An antibody Fv against an Imm45 family immunity protein

How does an antibody grip a surface that mixes greasy, charged and polar chemistry? Our target is an Imm45 family immunity protein from Bacteroidaceae, possibly just one domain of it. The site offers aliphatic side chains on a strand, a glutamate in their midst, and aromatics and amides in the surrounding loops. A binder has to cover the nonpolar parts without stranding polar groups away from water. Every structure here is generated by a model, and every effect on binding is predicted from those structures rather than measured.

The target sequence is: MAKNQKHRIRLLDYKGETIHRGVIIQYEDVYTKTLWHLLVCEPENKIETLGCLLINISGYYAGCVEYVLPEESCSLECKYGIRTNWLISNWDKLMFNPQYKCPIQSVWLIDNGIGL

The starting Fv is: VH: DVQLQESGPSLVKPSQTLSLTCSVTGDSVDFHRWSWIRKFPGNRLEYMGYVLAGVYTRYNPSLKSRISITRDTSKNQYYLDLNSVTTEDTATYYCANGGFVYWGQGTLVTVSA VL: DIVLTQSPATLSVTPGNSVSLSCRASQSIGLHLHWYQQKSHESPRLLIKAASVRESGIPSRFSGSGSGTDFTLSINSVETEDFGMYFCQQFIPHPLTFGGGTKLEIK

The two are predicted to dock like this:
Amino acid sequence: MAKNQKHRIRLLDYKGETIHRGVIIQYEDVYTKTLWHLLVCEPENKIETLGCLLINISGYYAGCVEYVLPEESCSLECKYGIRTNWLISNWDKLMFNPQYKCPIQSVWLIDNGIGL
Amino acid sequence: DVQLQESGPSLVKPSQTLSLTCSVTGDSVDFHRWSWIRKFPGNRLEYMGYVLAGVYTRYNPSLKSRISITRDTSKNQYYLDLNSVTTEDTATYYCANGGFVYWGQGTLVTVSA
Amino acid sequence: DIVLTQSPATLSVTPGNSVSLSCRASQSIGLHLHWYQQKSHESPRLLIKAASVRESGIPSRFSGSGSGTDFTLSINSVETEDFGMYFCQQFIPHPLTFGGGTKLEIK
Repeated sequence: MAKNQKHRIRLLDYKGETIHRGVIIQYEDVYTKTLWHLLVCEPENKIETLGCLLINISGYYAGCVEYVLPEESCSLECKYGIRTNWLISNWDKLMFNPQYKCPIQSVWLIDNGIGL
Repeated sequence: DVQLQESGPSLVKPSQTLSLTCSVTGDSVDFHRWSWIRKFPGNRLEYMGYVLAGVYTRYNPSLKSRISITRDTSKNQYYLDLNSVTTEDTATYYCANGGFVYWGQGTLVTVSA
Repeated sequence: DIVLTQSPATLSVTPGNSVSLSCRASQSIGLHLHWYQQKSHESPRLLIKAASVRESGIPSRFSGSGSGTDFTLSINSVETEDFGMYFCQQFIPHPLTFGGGTKLEIK
């Protein structure tokens, strides 16, 4: 895949207050070297106390819900997004799973066309 | 630091439901996957399944519909219910975090008439 | 299900000698293999993650290697606290599965 990497930005360099649904969170797992792609999905409508879902879109577990974010992660601007400062502050806790881990400095956001 | 501890009965009669509690400190049961594993006599380990956010579960197909893993946010606990047990369900039961770094001490459950 | 076959089932060793424990997967799992130690009356202890990465606090005499289907745990200069059971575990296809274990015992 010679797909252009210019359409991604490091999480720590992103200046928006909200990471919107449709954005892909990309990171390479430091242990297995697997490149993960987690799609930010809007919260489950029937579970009002939860935030956005992160759904795997690559590899063996593509299509699986990997993370369900807590309500405090919800953007103050838009109920269908993740508050950027929350994600940065909680990345290590979110990724507290030694099977799949990435330093926050190596986390990227990929615009999936939602912000056009 | 994360700590997990199993609790529940050590003896269960056949056809009853085995119910265990895992108490978690140092992390939230609403966040990440929380797993149950069991060790049979003879040192065979079996992954039983996990719960994520109390809603998303994934169970070992070998347990069919007998297994349920749930959680209680206010107590920061998650639970194993295994229905219709037989003597073949006698094992040491462990709770563990999704990365298997933190394990409970294990609890032996004997299924016997 | 992925079957993990560990060999030998029992390995007798004099302290100070080095050993290698084998784990073979029934199909490729890439690097998605953990090694655990379990001593009597204790819970499993994660030693090596993702085939070759030592968990924090694990002595450097433990090392892991391999990928795909063939994996090895090596213990250089076995110490008396190393005796016990060793399990491999794959963590990619569901259901997650464990090997049958290798018992490391004093010769």

Binder residues carry HC for the heavy chain or LC for the light chain, and residues without a prefix belong to the target. Numbering is sequential along each chain and follows no antibody scheme. Each variant is made from the running best and compared with it.

1. We begin with HC Asp30Val in CDR-H1, and predicted affinity is essentially unchanged. The aspartate only grazes Val68, and the valine finds no lasting partner. Trading charge for a nonpolar group probably matters little this far out on the rim. The starting design remains the running best.

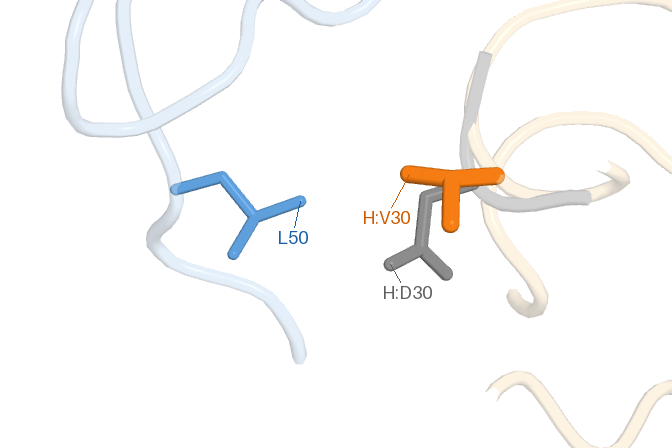
HC Asp30Val near target Leu50, with the old side chain in gray, the new one in orange and the target's residues in blue. Only one of the repeated predictions is pictured each time, with dashes for its possible hydrogen bonds; the description keeps to bonds found in a majority of the models.

2. HC Leu52Trp together with LC Ile92Phe is expected to hurt badly. The CDR-H2 leucine lies against Val65, Tyr67 and Val68, while the CDR-L3 isoleucine meets Tyr60 and Tyr61. With both enlarged, the model cannot place the Fv reliably. Crowding is plausible, but we cannot say at which position, and the pair is dropped.

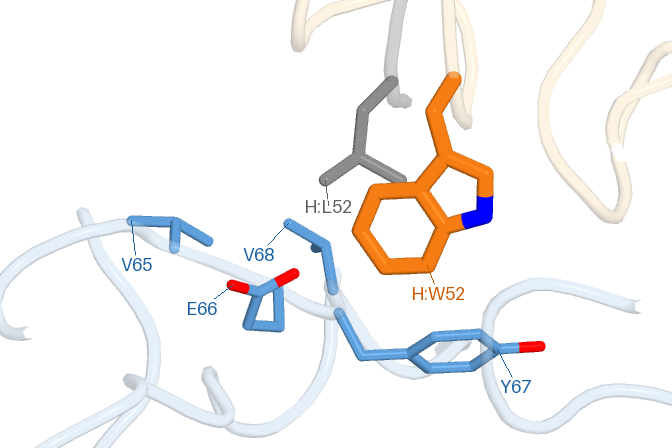
HC Leu52Trp beside target Val65, Glu66, Tyr67 and Val68.

3. With HC Tyr56Asp, predicted affinity decreases sharply. This CDR-H2 tyrosine covers Leu53, Val65 and Val68, and the variant yields no trustworthy complex. A short carboxylate is presumably a poor substitute for a broad ring on so nonpolar a patch. We keep the tyrosine.

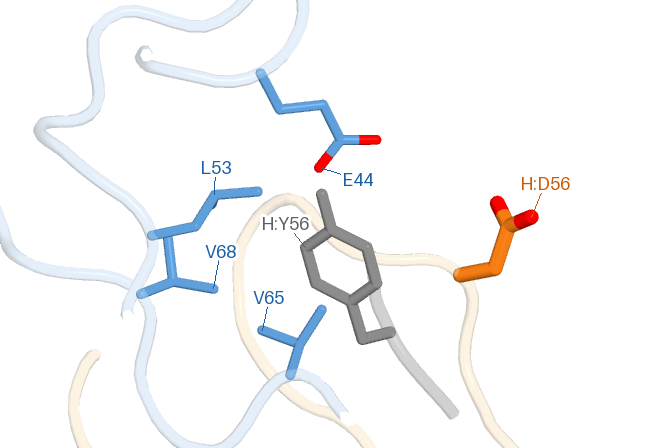
HC Tyr56Asp with target Glu44, Leu53, Val65 and Val68.

4. Combining HC Arg33Phe and HC Gly98Ser is computed to be neutral. The CDR-H1 arginine makes a salt bridge with Glu66 and hydrogen bonds to the backbone of Val65 and Glu66; phenylalanine merely rests against Glu66. Meanwhile the CDR-H3 serine gains a hydrogen bond to Asn97, which glycine only brushes. Gain and loss may cancel, or both may be small. Neither substitution is retained.

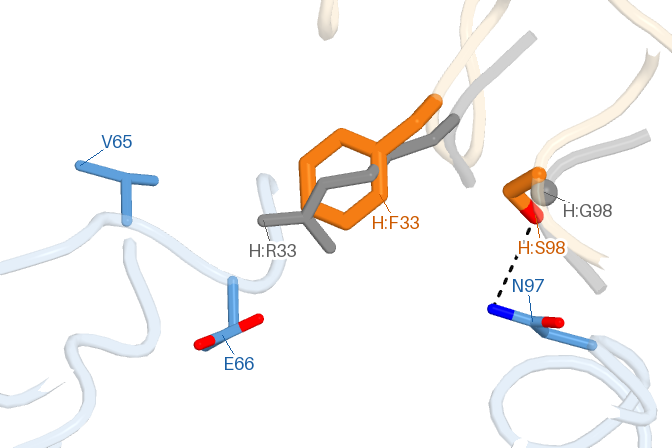
HC Arg33Phe and HC Gly98Ser with target Val65, Glu66 and Asn97.

5. LC Pro93Val, in CDR-L3, is expected neither to help nor to hurt. Proline and valine both lean on Tyr60, so one small hydrocarbon seems to stand in for the other, despite some lost contacts elsewhere. The proline stays.

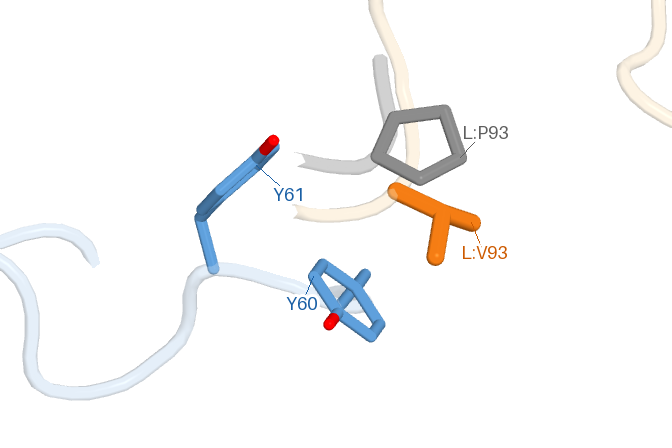
LC Pro93Val beside target Tyr60 and Tyr61.

6. For HC Phe31Asp, predicted affinity holds about level. The CDR-H1 ring touches Pro70, Trp86, Lys93 and Leu94, whereas aspartate engages nothing consistently. Elsewhere, LC His34 gains a hydrogen bond to Gln99 and other hydrogen bonds lapse. The ring apparently contributes less than its many neighbors suggest, but the running best is unchanged.

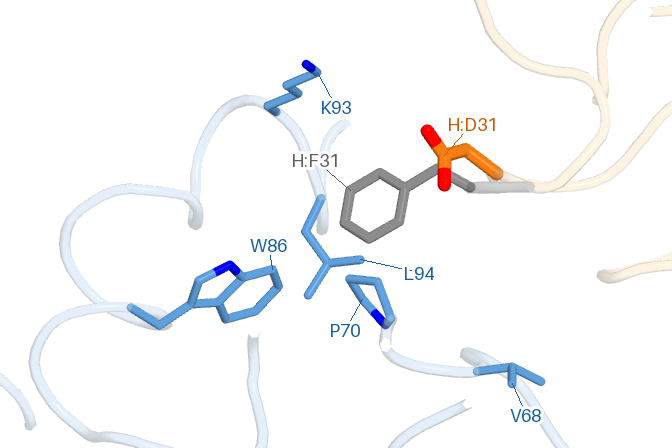
HC Phe31Asp with target Val68, Pro70, Trp86, Lys93 and Leu94.

7. HC Leu52Ser is computed to be strongly unfavorable, and no dependable binding mode emerges. Serine is small and polar, so it probably cannot fill the space that leucine occupies against Val65, Tyr67 and Val68. We stay with leucine.

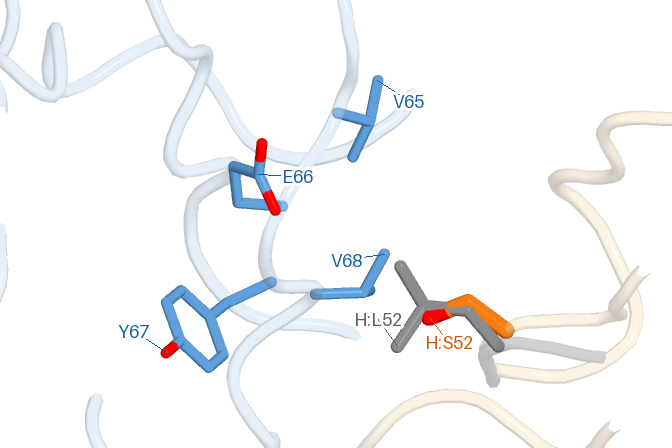
HC Leu52Ser facing target Val65, Glu66, Tyr67 and Val68.

8. Pairing HC Asp27Trp with HC Gly99Tyr is expected to hurt. Originally the CDR-H1 aspartate skims Lys93 and Phe96, and the CDR-H3 glycine's backbone hydrogen bonds to Asn97. Now tryptophan reaches Asn97, and tyrosine meets Tyr61 and hydrogen bonds to Glu66. But the Fv shifts, losing hydrogen bonds from HC His32 to the Lys93 backbone and from LC Lys49 to Tyr31. The added bulk may buy new contacts at the cost of the overall fit, and the pair is set aside.

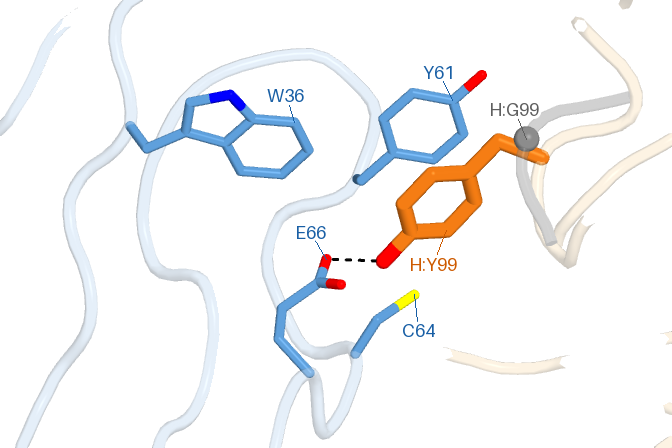
HC Gly99Tyr, with the old binder laid onto the new pose, among target Trp36, Tyr61, Cys64 and Glu66.

9. Predicted affinity decreases with HC Tyr56Asn. Asparagine still touches Val65 but no longer reaches Leu53 or Val68. The penalty is milder than with the similarly sized aspartate, which suggests that losing the ring is one cost and adding negative charge another. Tyrosine remains.

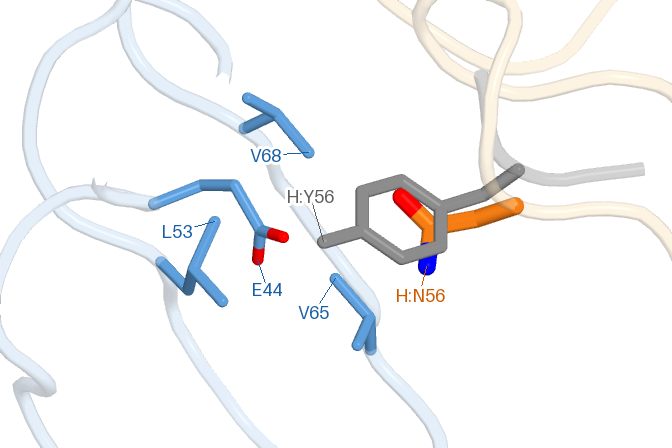
HC Tyr56Asn with target Glu44, Leu53, Val65 and Val68.

10. The conservative substitution HC Leu52Val is computed to be unfavorable. Valine keeps Tyr67 and Val68 but loses Val65, and HC Arg33 loses its hydrogen bond to the Val65 backbone. Being nonpolar is apparently not enough here: leucine's extra reach seems to matter, and we keep it.

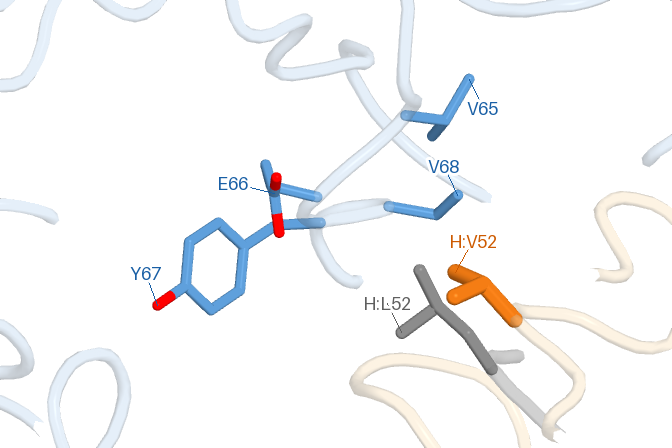
HC Leu52Val facing target Val65, Glu66, Tyr67 and Val68.

11. When HC Leu52Lys and HC Tyr56Glu go in together, predicted affinity decreases steeply, and the model finds no convincing placement. Both original residues cover Val65 and Val68. Charges there would likely have to shed water with little in return, although we cannot divide the blame. The starting design is still the running best.

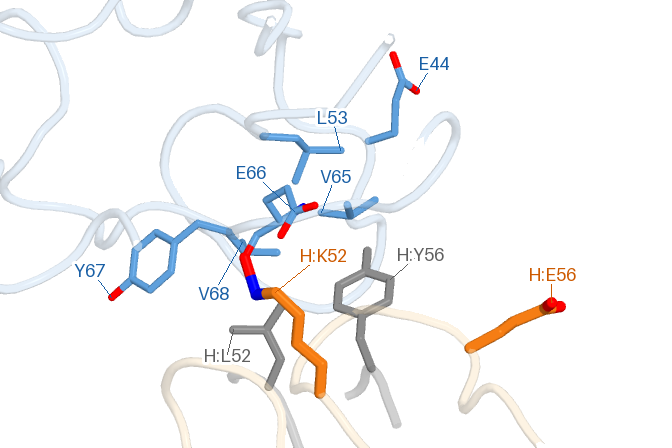
HC Leu52Lys and HC Tyr56Glu with target Glu44, Leu53, Val65, Glu66, Tyr67 and Val68.

12. HC Arg33Lys is expected to help. Lysine preserves the salt bridge with Glu66 while giving up arginine's hydrogen bonds to the target backbone. Its smaller charged group may be easier to accommodate, but the contacts alone do not explain the gain. This variant becomes the running best.

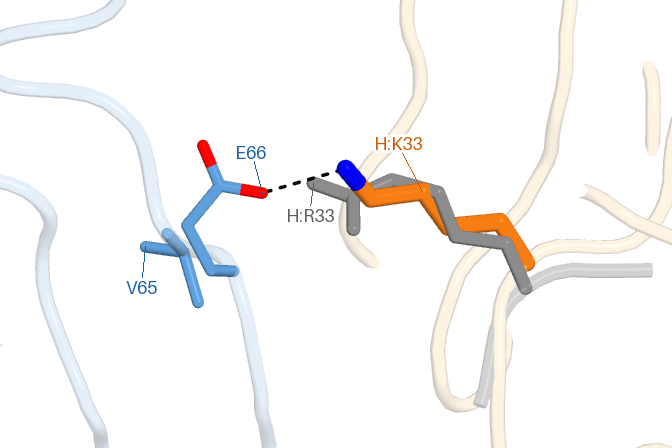
HC Arg33Lys beside target Val65 and Glu66.

13. HC Tyr102Phe plus LC His32Leu is computed to be highly unfavorable. In CDR-H3, tyrosine's contact with Phe96 gives way to phenylalanine's with Pro98. In CDR-L1, histidine touches Thr32 and, in the running best, hydrogen bonds to Thr34; leucine touches Thr32 and Tyr61 but cannot make that bond. Each substitution removes a polar group, and either could be responsible. Neither goes forward.

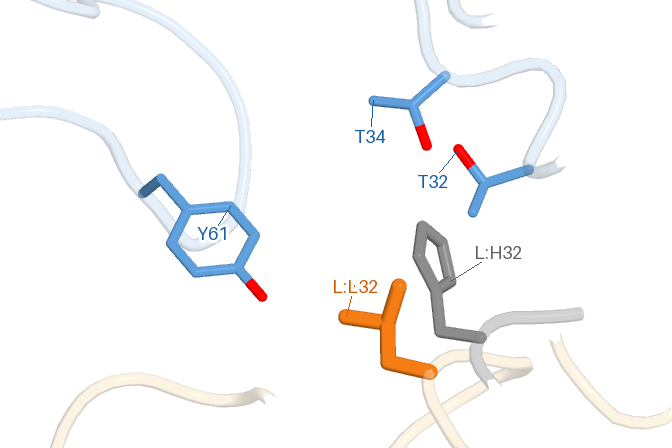
LC His32Leu with target Thr32, Thr34 and Tyr61.

14. With HC Asp27Glu and HC Asn97Thr, predicted affinity increases. Neither original side chain has a steady partner in the running best. Glutamate just reaches Lys93, threonine settles against Phe96, and the backbone of HC Gly99 gains hydrogen bonds to the target's Asn97 and Gln99. Better seating of CDR-H3 is a reasonable guess, though the credit belongs to the pair. Both join the running best.

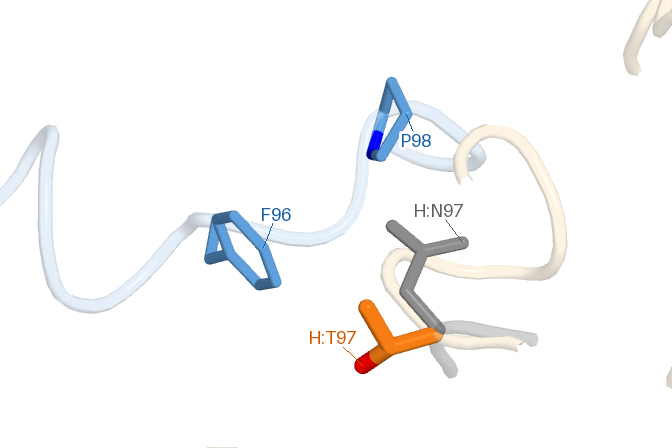
HC Asn97Thr near target Phe96 and Pro98.

15. HC Glu27Asp with HC Phe31Ser leaves predicted affinity about where it is. Either acid only brushes Lys93. The phenylalanine, by now touching just Pro70, gives way to a serine with no stable contact. Again the ring looks dispensable, and the extra length at HC position 27 may matter little. The running best stands.

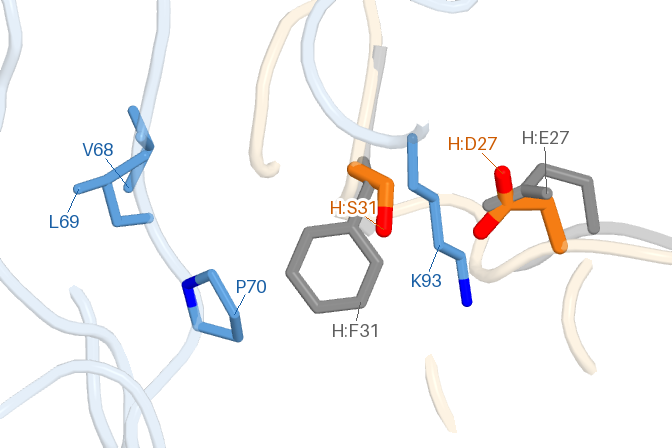
HC Phe31Ser and HC Glu27Asp with target Val68, Leu69, Pro70 and Lys93.

16. Together, HC Tyr102Arg and LC His34Leu are expected to hurt. Arginine loses the tyrosine's contact with Phe96 and finds no replacement. In CDR-L1, leucine still touches Gln99 but cannot hydrogen bond to it as histidine does. Backbone hydrogen bonds to Asn97 and Tyr60 also disappear. Any of these losses could contribute, and we discard the pair.

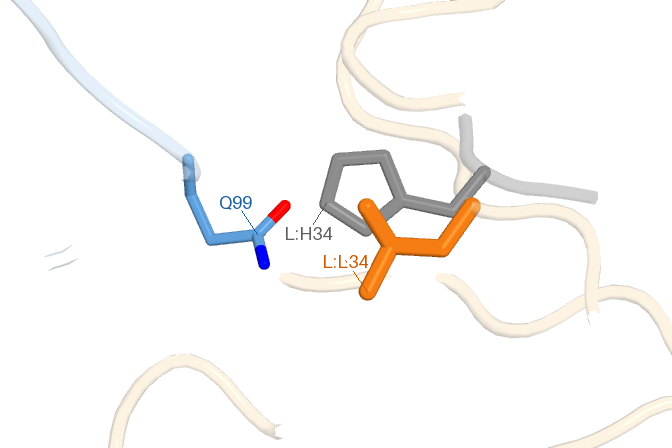
LC His34Leu beside target Gln99.

17. HC Phe31Gln combined with LC Pro93Ile is computed to be favorable. Glutamine keeps the contact with Pro70 and adds a hydrogen bond to the Val68 backbone, which phenylalanine's side chain cannot offer. Isoleucine, like proline, rests on Tyr60. Around Gln99, LC Tyr36 gains a hydrogen bond and HC Val101 and LC Leu46 make contact, while LC Phe91 lets go. Neither substitution is tested alone, so they share the credit, and both are carried forward.

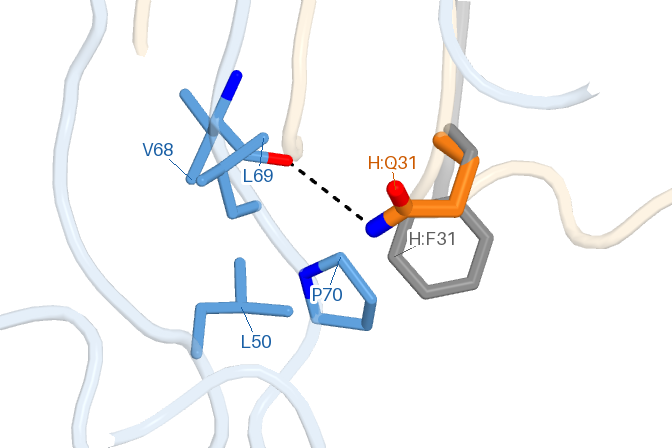
HC Phe31Gln with target Leu50, Val68, Leu69 and Pro70.

That variant is the best overall, carrying HC Asp27Glu, HC Phe31Gln, HC Arg33Lys, HC Asn97Thr and LC Pro93Ile. Its interface is modelled with confidence, and its predicted affinity is far above that of the starting design.

Its sequence is: VH: DVQLQESGPSLVKPSQTLSLTCSVTGESVDQHKWSWIRKFPGNRLEYMGYVLAGVYTRYNPSLKSRISITRDTSKNQYYLDLNSVTTEDTATYYCATGGFVYWGQGTLVTVSA VL: DIVLTQSPATLSVTPGNSVSLSCRASQSIGLHLHWYQQKSHESPRLLIKAASVRESGIPSRFSGSGSGTDFTLSINSVETEDFGMYFCQQFIIHPLTFGGGTKLEIK

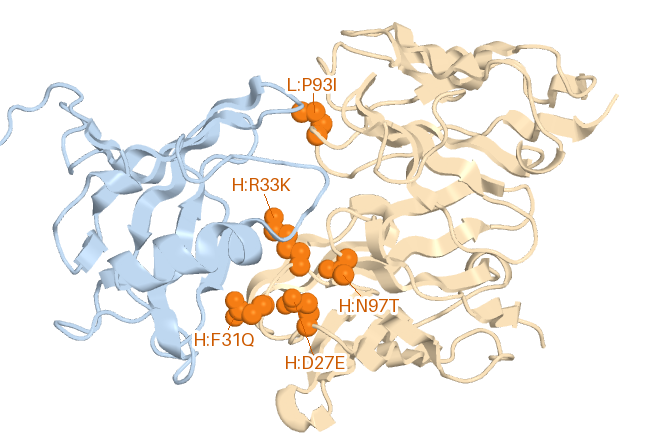
The whole final complex, with the target in pale blue, the binder in pale orange and the side chains that differ from the start as orange spheres.

So what does this target want? Most clearly, the predictions favor nonpolar cover over Leu53, Val65, Tyr67 and Val68, supplied by leucine at HC 52 and tyrosine at HC 56. Opposite Glu66, they prefer lysine to arginine at HC 33. With less certainty, since the substitutions come in pairs, they favor glutamine at HC 31 reaching the Val68 backbone, threonine at HC 97 and tyrosine at HC 102 against Phe96, and isoleucine at LC 93 against Tyr60. The same caution applies to keeping the histidines at LC 32 and LC 34 as hydrogen-bond partners for Thr34 and Gln99.

The predictions argue against shorter or charged side chains at HC 52 and HC 56, and against replacing those histidines and HC Tyr102 in the combinations tried. Both attempts to add a pair of large aromatics also fare poorly. What the predictions favor is a snug hydrophobic center, surrounded by polar groups that reach their partners.